# Shaping a nanobody to a DUF2188 domain-containing protein

The surface this nanobody covers is made of one side of a helix, several strands and nearby loops on its target, a DUF2188 domain-containing protein. Aromatic and aliphatic side chains lie there among polar and charged ones.

Target sequence: MKKKLDDVWTVVYKDHDEEPMAFSYYSKTDAEIAKQTIEKSNGTQLVNEKEEVVGHIHLDWVYLIQGRLIKTD

Starting nanobody sequence: QVQLQESGGGLVQAGGSLRLSCAASGRTFSLYVMGWFRQAPGKEREFVAAILVFLGKTYDADSVKGRFAISRDNAKNTVYLQMNSLKPEDTAVYYCAASESASLSFSEEEYDYWGQGTQVTVSS

Backbone model:
């Protein structure tokens, strides 16, 4: 079936320390790649030039949701 | 398959401010981190600041902490470097860089894509 232009694919995610965030894409494939990129960051240690750990990424959840843009006047 | 384009460089007096921009194009949804490096004449290129693309967390080199701020406009795939309280020692070519790697170090070897650079000159 032909995809409608107003369909969107939203990646919604929650960093443990931050409020939830989202990015929306017209392409499901693009959204899937973005979701995978975000998921790959989970558990990553952030290391400076002195090989010291300066941060740690902890995601509570990541979801891909189909949505629809509703145009208003 | 990502191109990076810097802008906003120039000549500024010490104590002044500049904002650099880096526009990313191409397959930007696979990028994990974007950041800024700089190279002064006769010196090695050094890390300035980085931002995690999706998480928005930022990291600054000690030499610029409190004076420079990296930020990102999610709608435009554009990263900014706000440079305040500029000093002559900040004079350098500033490079935008980006990586698809989930592993971050401040080392330039971890960055896959680079811009052409923009000159910042701070006069005394």

Residues are numbered sequentially along each chain, with no antibody numbering scheme. Every structure and every change in binding described here comes from a computer model of the complex, and nothing is measured.

In the starting design, the binder's CDR1 loop lies against the target's helix. CDR2 reaches both the helix and the strands, while CDR3 runs past target K40 and the stretch from L46 to E49. Each mutant is made from the best design so far and compared with it.

## Mutant 1: K57T and S105A

The K57T, S105A form of the binder is predicted to grip the target less tightly. Binder K57, in CDR2, forms a salt bridge with target D15, whereas S105, in CDR3, only grazes target V47. The mutant cannot be placed reliably on the target, so its contacts are unknown. Threonine is short and uncharged, which makes loss of the salt bridge a plausible cause, though S105A may contribute. The starting design stays.

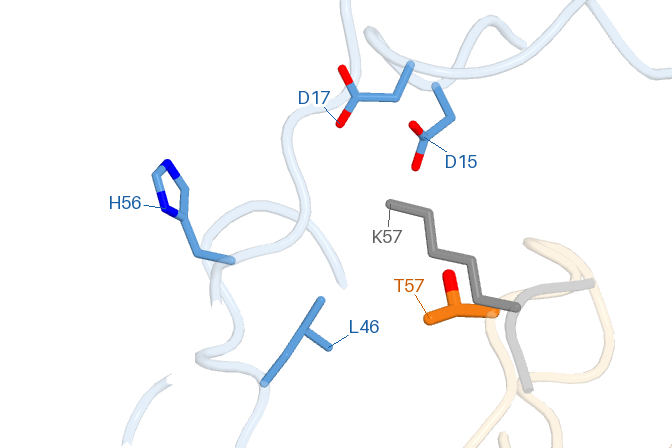
Binder K57T near target D15, D17, L46 and H56, with the old side chain in gray, the new one in orange and target residues in blue. Here and below, any dashes link polar atoms that lie close in one sampled model; the text goes by what most predictions agree on, which may be fewer bonds.

## Mutant 2: F29E and F106Y

Introducing F29E and F106Y into the binder increases its predicted affinity. In CDR1, F29 rests on target D30 and I33. Glutamate keeps those contacts and adds target Y25, although it brings a negative charge close to D30. In CDR3, tyrosine lies against target N48 and E49 just as phenylalanine does, and its hydroxyl may suit that polar loop. The contacts do not reveal which change matters. Both are carried forward.

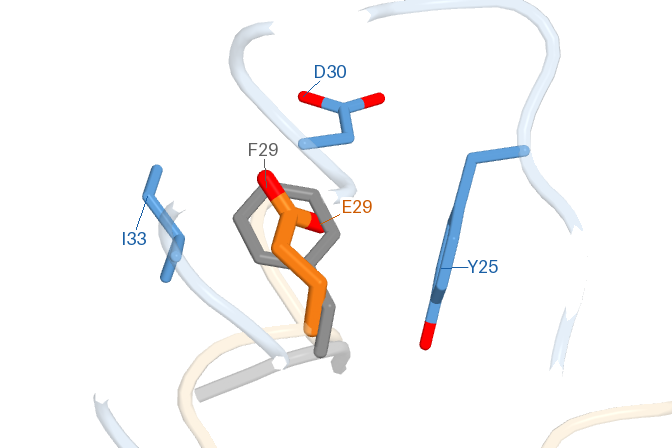
Binder F29E beside target Y25, D30 and I33.

## Mutant 3: E29R

Were the binder to take on E29R, the expected result would be a loss of binding. Binder E29 sits against target Y25, D30 and I33, and reversing its charge should in principle relieve the repulsion from D30. Yet the model finds no dependable arrangement for the arginine mutant. Perhaps the long side chain fits poorly here; charge alone does not explain the result. E29 stays.

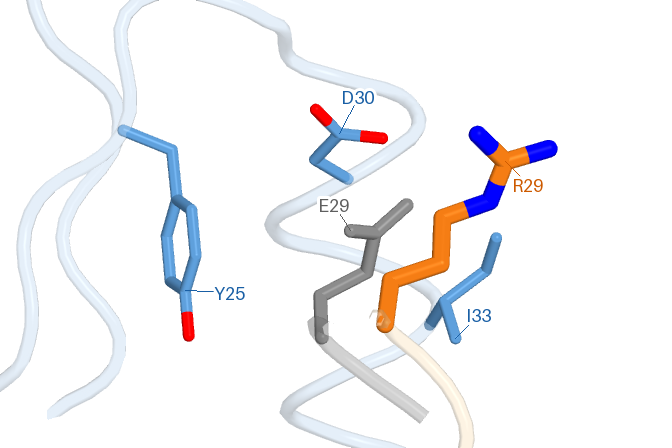
Binder E29R with target Y25, D30 and I33.

## Mutant 4: V53G and Y106W

The V53G, Y106W form has a weaker modelled grip on the target. Binder V53, in CDR2, only brushes target F23, and glycine makes no lasting contact. W106 meets the same target residues as Y106, namely N48 and E49. With so little altered, the contacts leave the loss unexplained. Glycine might loosen CDR2, or tryptophan might be too bulky. Neither change is kept.

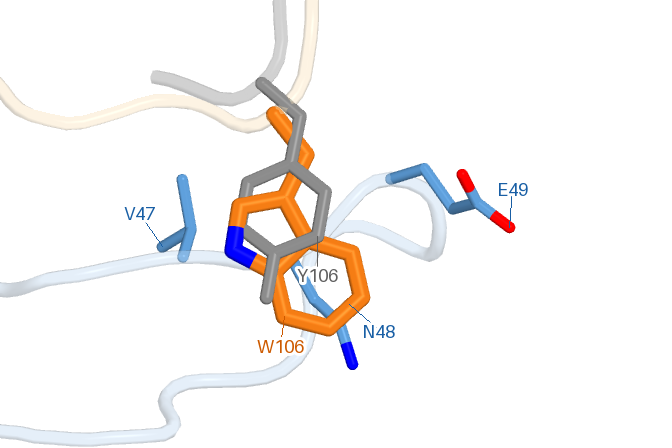
Binder Y106W alongside target V47, N48 and E49.

## Mutant 5: F54G and S105A

Introducing F54G and S105A sharply decreases the predicted affinity. Binder F54, in CDR2, sets its ring among target Y13 and F23 on the strands and A34, T37 and I38 on the helix. Its backbone also hydrogen bonds to Y13. Binder S105 has no steady partner, and the mutant's position on the target is uncertain. Removing the ring would leave a largely hydrophobic pocket empty, the likelier explanation even though the changes come together. Both are dropped.

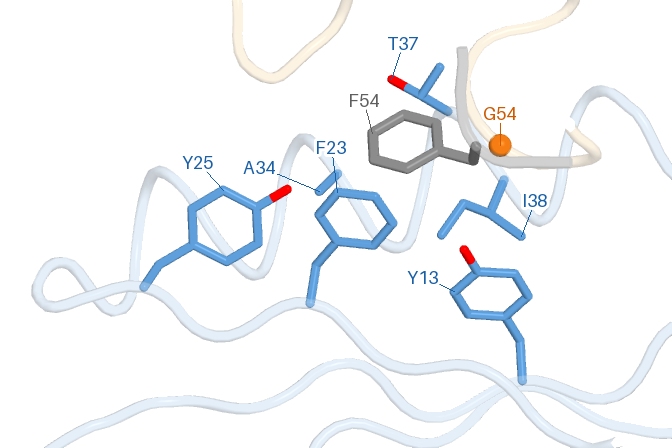
Binder F54G, laid onto the earlier design's pose, among target Y13, F23, Y25, A34, T37 and I38.

## Mutant 6: E29P

With E29P, the computed result is an improvement in binding. Proline retains glutamate's contacts with target Y25, D30 and I33, adds A34, and gains a backbone hydrogen bond to T37. The like-charge pairing with D30 also disappears. A compact nonpolar ring probably fits this side of the helix well, and proline's restricted backbone may steady CDR1. This single change gives the new best design so far.

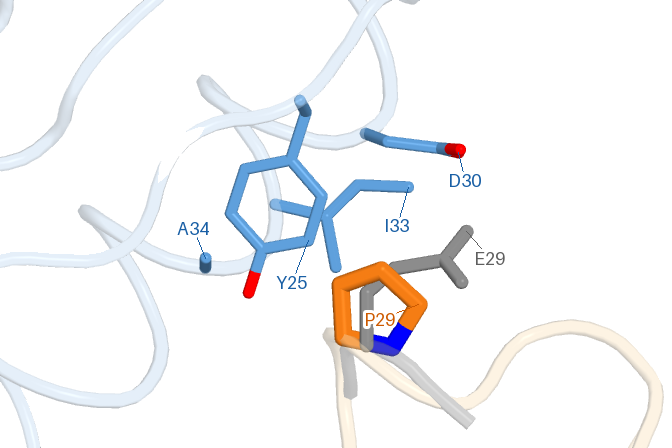
Binder E29P against target Y25, D30, I33 and A34.

## Mutant 7: P29F and Y32L

The P29F, Y32L form is expected to hold the target less tightly. Binder F29 keeps most of proline's contacts, including the backbone bond to target T37, but loses A34. Also in CDR1, Y32 touches target S41 and I57, whereas the shorter leucine touches T37 and S41. A new backbone hydrogen bond from binder E100 to target K40 is evidently not enough to compensate. Either lost hydrophobic contact could matter, and P29 and Y32 both stay.

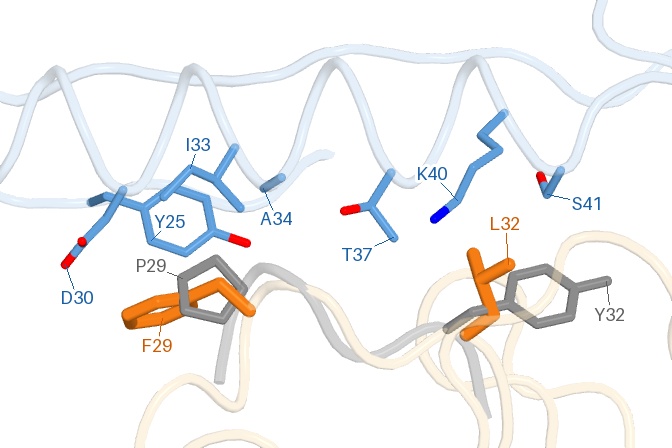
Binder P29F and Y32L near target Y25, D30, I33, A34, T37, K40 and S41.

## Mutant 8: Y106L

Introducing Y106L leaves the predicted affinity about the same. Binder Y106 lies on target N48 and E49. Leucine keeps N48, trades E49 for L46 and makes a backbone-to-backbone hydrogen bond with V47. Elsewhere, binder Y32 loses touch with target I57. The gains and losses appear to balance, suggesting that position 106 need not be aromatic. Tyrosine is retained.

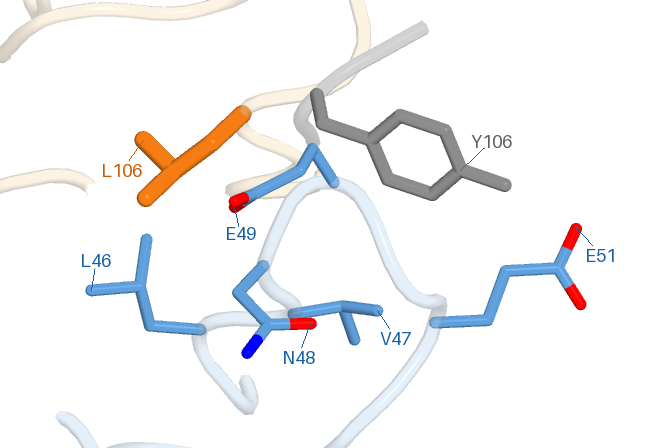
Binder Y106L beside target L46, V47, N48, E49 and E51.

## Mutant 9: L55F and G56R

Were the binder to take on L55F and G56R, the model would expect better binding. In CDR2, L55 touches target Y13 and I57, and phenylalanine extends this to D15, S41 and L59. G56 has no consistent contact, while arginine lays its side chain against target M21. Binder L104 loses its contact with target L46. The larger side chains plausibly cover surface that was previously unused, though their shares cannot be separated. Both are carried forward.

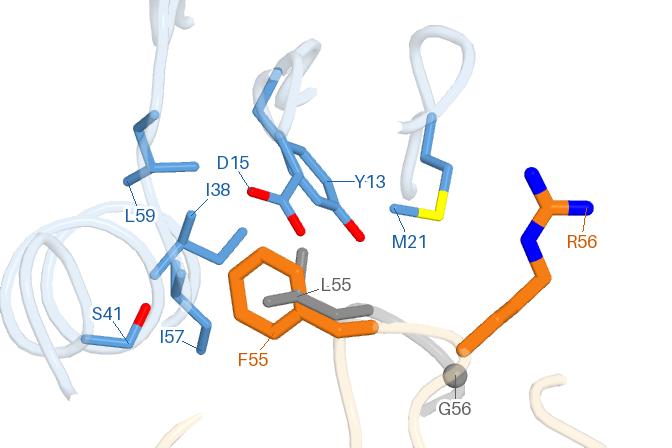
Binder L55F and G56R with target Y13, D15, M21, I38, S41, I57 and L59.

## Mutant 10: F54Y

The F54Y form grips the target about as tightly in the prediction. Like phenylalanine, tyrosine sits among target Y13, F23, A34, T37 and I38 and keeps the backbone bond to Y13. The pocket seems to accommodate the added hydroxyl without benefiting from it. F54 stays.

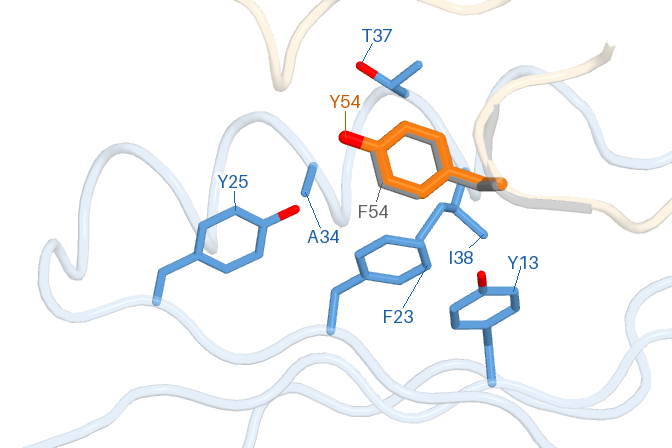
Binder F54Y among target Y13, F23, Y25, A34, T37 and I38.

## Mutant 11: Y32W and F54N

Introducing Y32W and F54N greatly lowers the computed affinity. Binder Y32 now touches only target S41, and tryptophan adds T44 and I57. Asparagine at 54 keeps the backbone bond to target Y13, but of the ring's packing partners only I38 remains. Binder R56 gains a backbone hydrogen bond to target E18, while binder R27 loses target I33. A small polar side chain in the hydrophobic pocket is the likeliest cause, and it may mask any benefit from tryptophan. Neither change is kept.

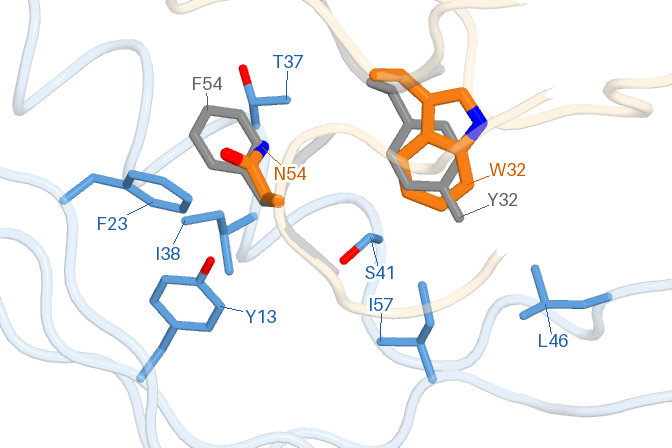
Binder F54N and Y32W near target Y13, F23, T37, I38, S41, L46 and I57.

## Mutant 12: P29G and F54L

With P29G and F54L, the expected result is a large loss of binding. Glycine gives up proline's close fit and its bond to target T37, merely skimming I33, A34 and T37. Leucine preserves most contacts of F54, including the backbone bond, but no longer packs against target Y13.

The effects spread. Binder R27 loses target I33, binder F55 exchanges target D15 and L59 for I38, and binder L104 regains target L46. Weakening two sites along the helix together probably explains the size of the loss. Both changes are discarded.

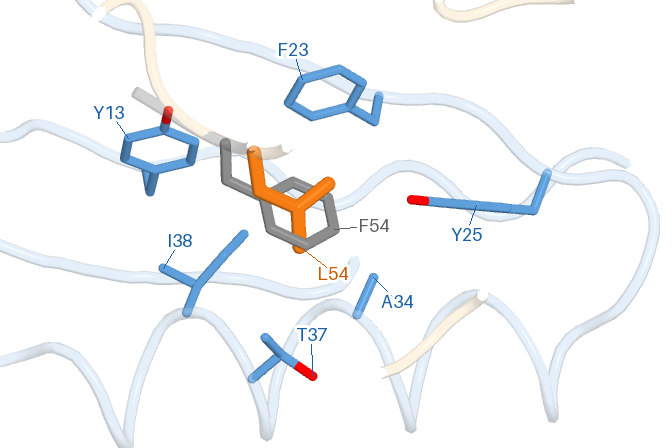
Binder F54L with target Y13, F23, Y25, A34, T37 and I38.

## Mutant 13: K57R and A102K

The K57R, A102K form is modelled to hold the target about as firmly. Binder K57 pairs with target D15, while arginine forms salt bridges with D15 and D17 and touches target L46 and I57. In CDR3, A102 makes only glancing contact with target S41 and T44. Lysine there lies along target K40 and hydrogen bonds to its backbone.

More contacts thus bring no clear gain, possibly because exposed polar interactions compete with water and long side chains lose freedom on binding. The best design so far is unchanged.

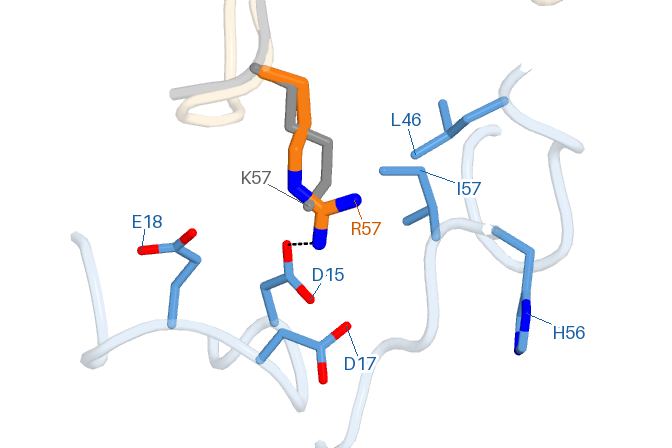
Binder K57R near target D15, D17, E18, L46, H56 and I57.

## Mutant 14: R56F and Y59F

Introducing R56F and Y59F raises the predicted affinity. Binder R56 touches target M21, and phenylalanine reaches both M21 and F23. At binder position 59, also in CDR2, removing the hydroxyl shifts the ring's contact from target V54 to L46. In addition, binder F55 gains target I38, and binder Y106 hydrogen bonds to the backbone of target V47. Nonpolar rings plausibly suit these hydrophobic strand residues, although neither change is tested alone. Both are carried forward.

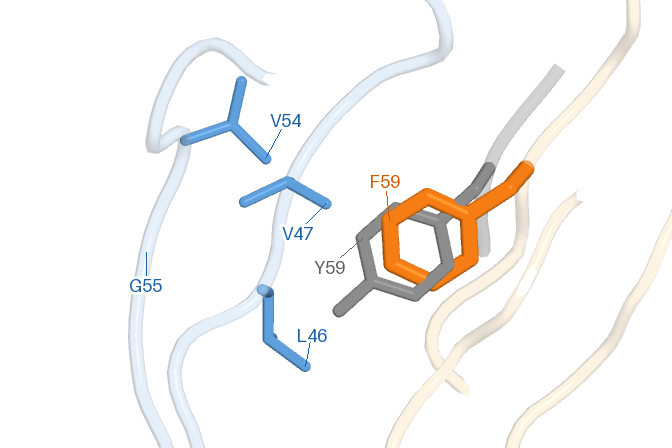
Binder Y59F beside target L46, V47, V54 and G55.

## Mutant 15: P29F and F54G

Were the binder to take on P29F and F54G, the predicted result would be much weaker binding. Binder F29 still touches target Y25, D30 and I33, but lacks proline's contact with A34 and its bond to T37. G54 retains only the backbone bond to target Y13, with all the ring's packing gone. Binder R27 also loses target I33, F55 loses target I38, and K57 loses its salt bridge, now made with target E18. As in the earlier F54G mutant, an empty pocket is the probable main cause. Neither change is kept.

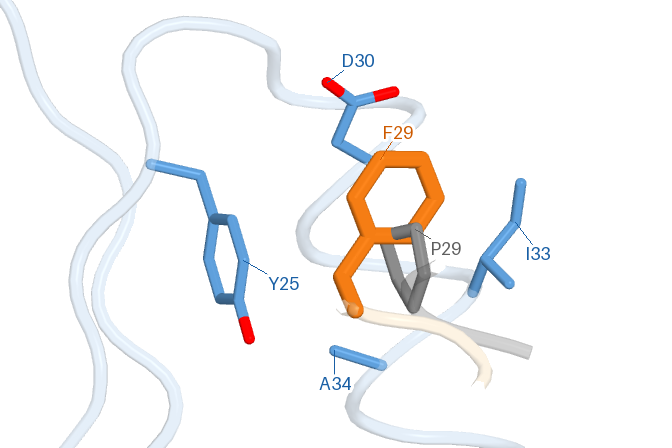
Binder P29F against target Y25, D30, I33 and A34.

## Mutant 16: S30G and F54M

The S30G, F54M form has a looser predicted grip. At binder position 30, in CDR1, serine and glycine alike only graze target I33 and T37. Methionine keeps the backbone bond to target Y13 and the contacts with F23, A34 and I38, but loses the ring's packing on Y13 and T37. In the binder's framework, R72 replaces N74 against target F23, and binder Y32 loses its recovered contact with target I57. A flexible chain probably fills the pocket less well than a ring, though S30G may contribute. Both changes are dropped.

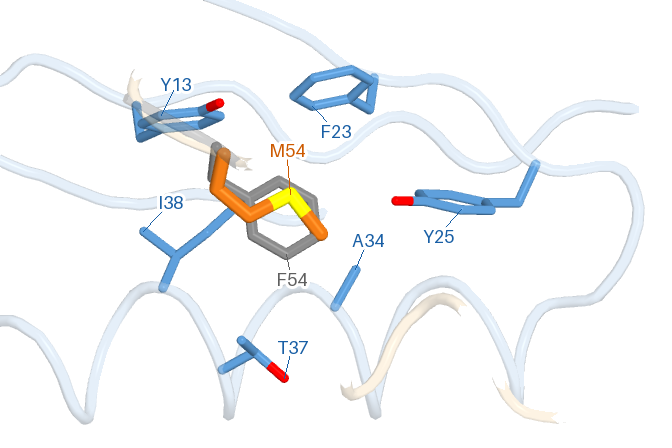
Binder F54M among target Y13, F23, Y25, A34, T37 and I38.

## The final design

The best design overall is mutant 14, which is predicted to bind far better than the starting design and has a confidently modelled interface. It differs from the start by F29P, L55F, G56F, Y59F and F106Y.

Final nanobody sequence: QVQLQESGGGLVQAGGSLRLSCAASGRTPSLYVMGWFRQAPGKEREFVAAILVFFFKTFDADSVKGRFAISRDNAKNTVYLQMNSLKPEDTAVYYCAASESASLSYSEEEYDYWGQGTQVTVSS

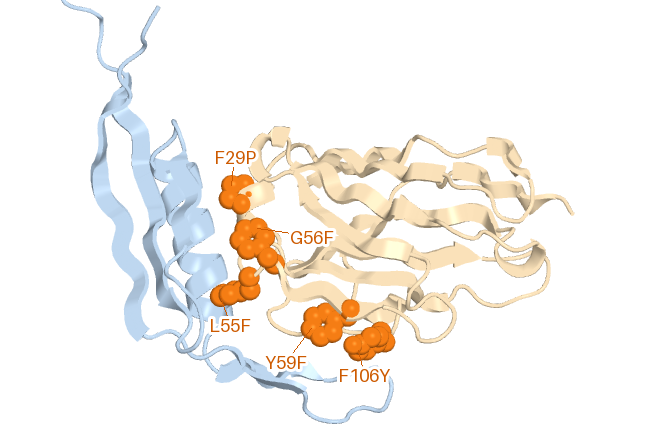
The whole final complex, with the target in pale blue, the binder in pale orange and side chains that differ from the start as orange spheres.

## What this target wants from a binder

Above all, the predictions favor an aromatic ring at binder position 54, in the pocket lined by target Y13, F23, A34, T37 and I38. Phenylalanine and tyrosine do about equally well. Every mutant with a nonaromatic residue there fares worse, though each also carries a second change.

Around that pocket, the predictions favor broad hydrophobic coverage from CDR2: binder F55 against target Y13, I38, I57 and L59, binder F56 against M21 and F23, and binder F59 against L46. On the helix they favor compact proline at binder position 29, with Y32 retained against target S41 and I57.

The polar contacts appear more forgiving. Binder position 57 accepts lysine or arginine near the target's acidic D15 to E18 stretch, and position 106 accepts tyrosine or leucine beside target N48. The modelled results argue against emptying the pocket at 54, placing arginine at 29 and, less certainly, putting glycine at 29 or removing the positive charge at 57.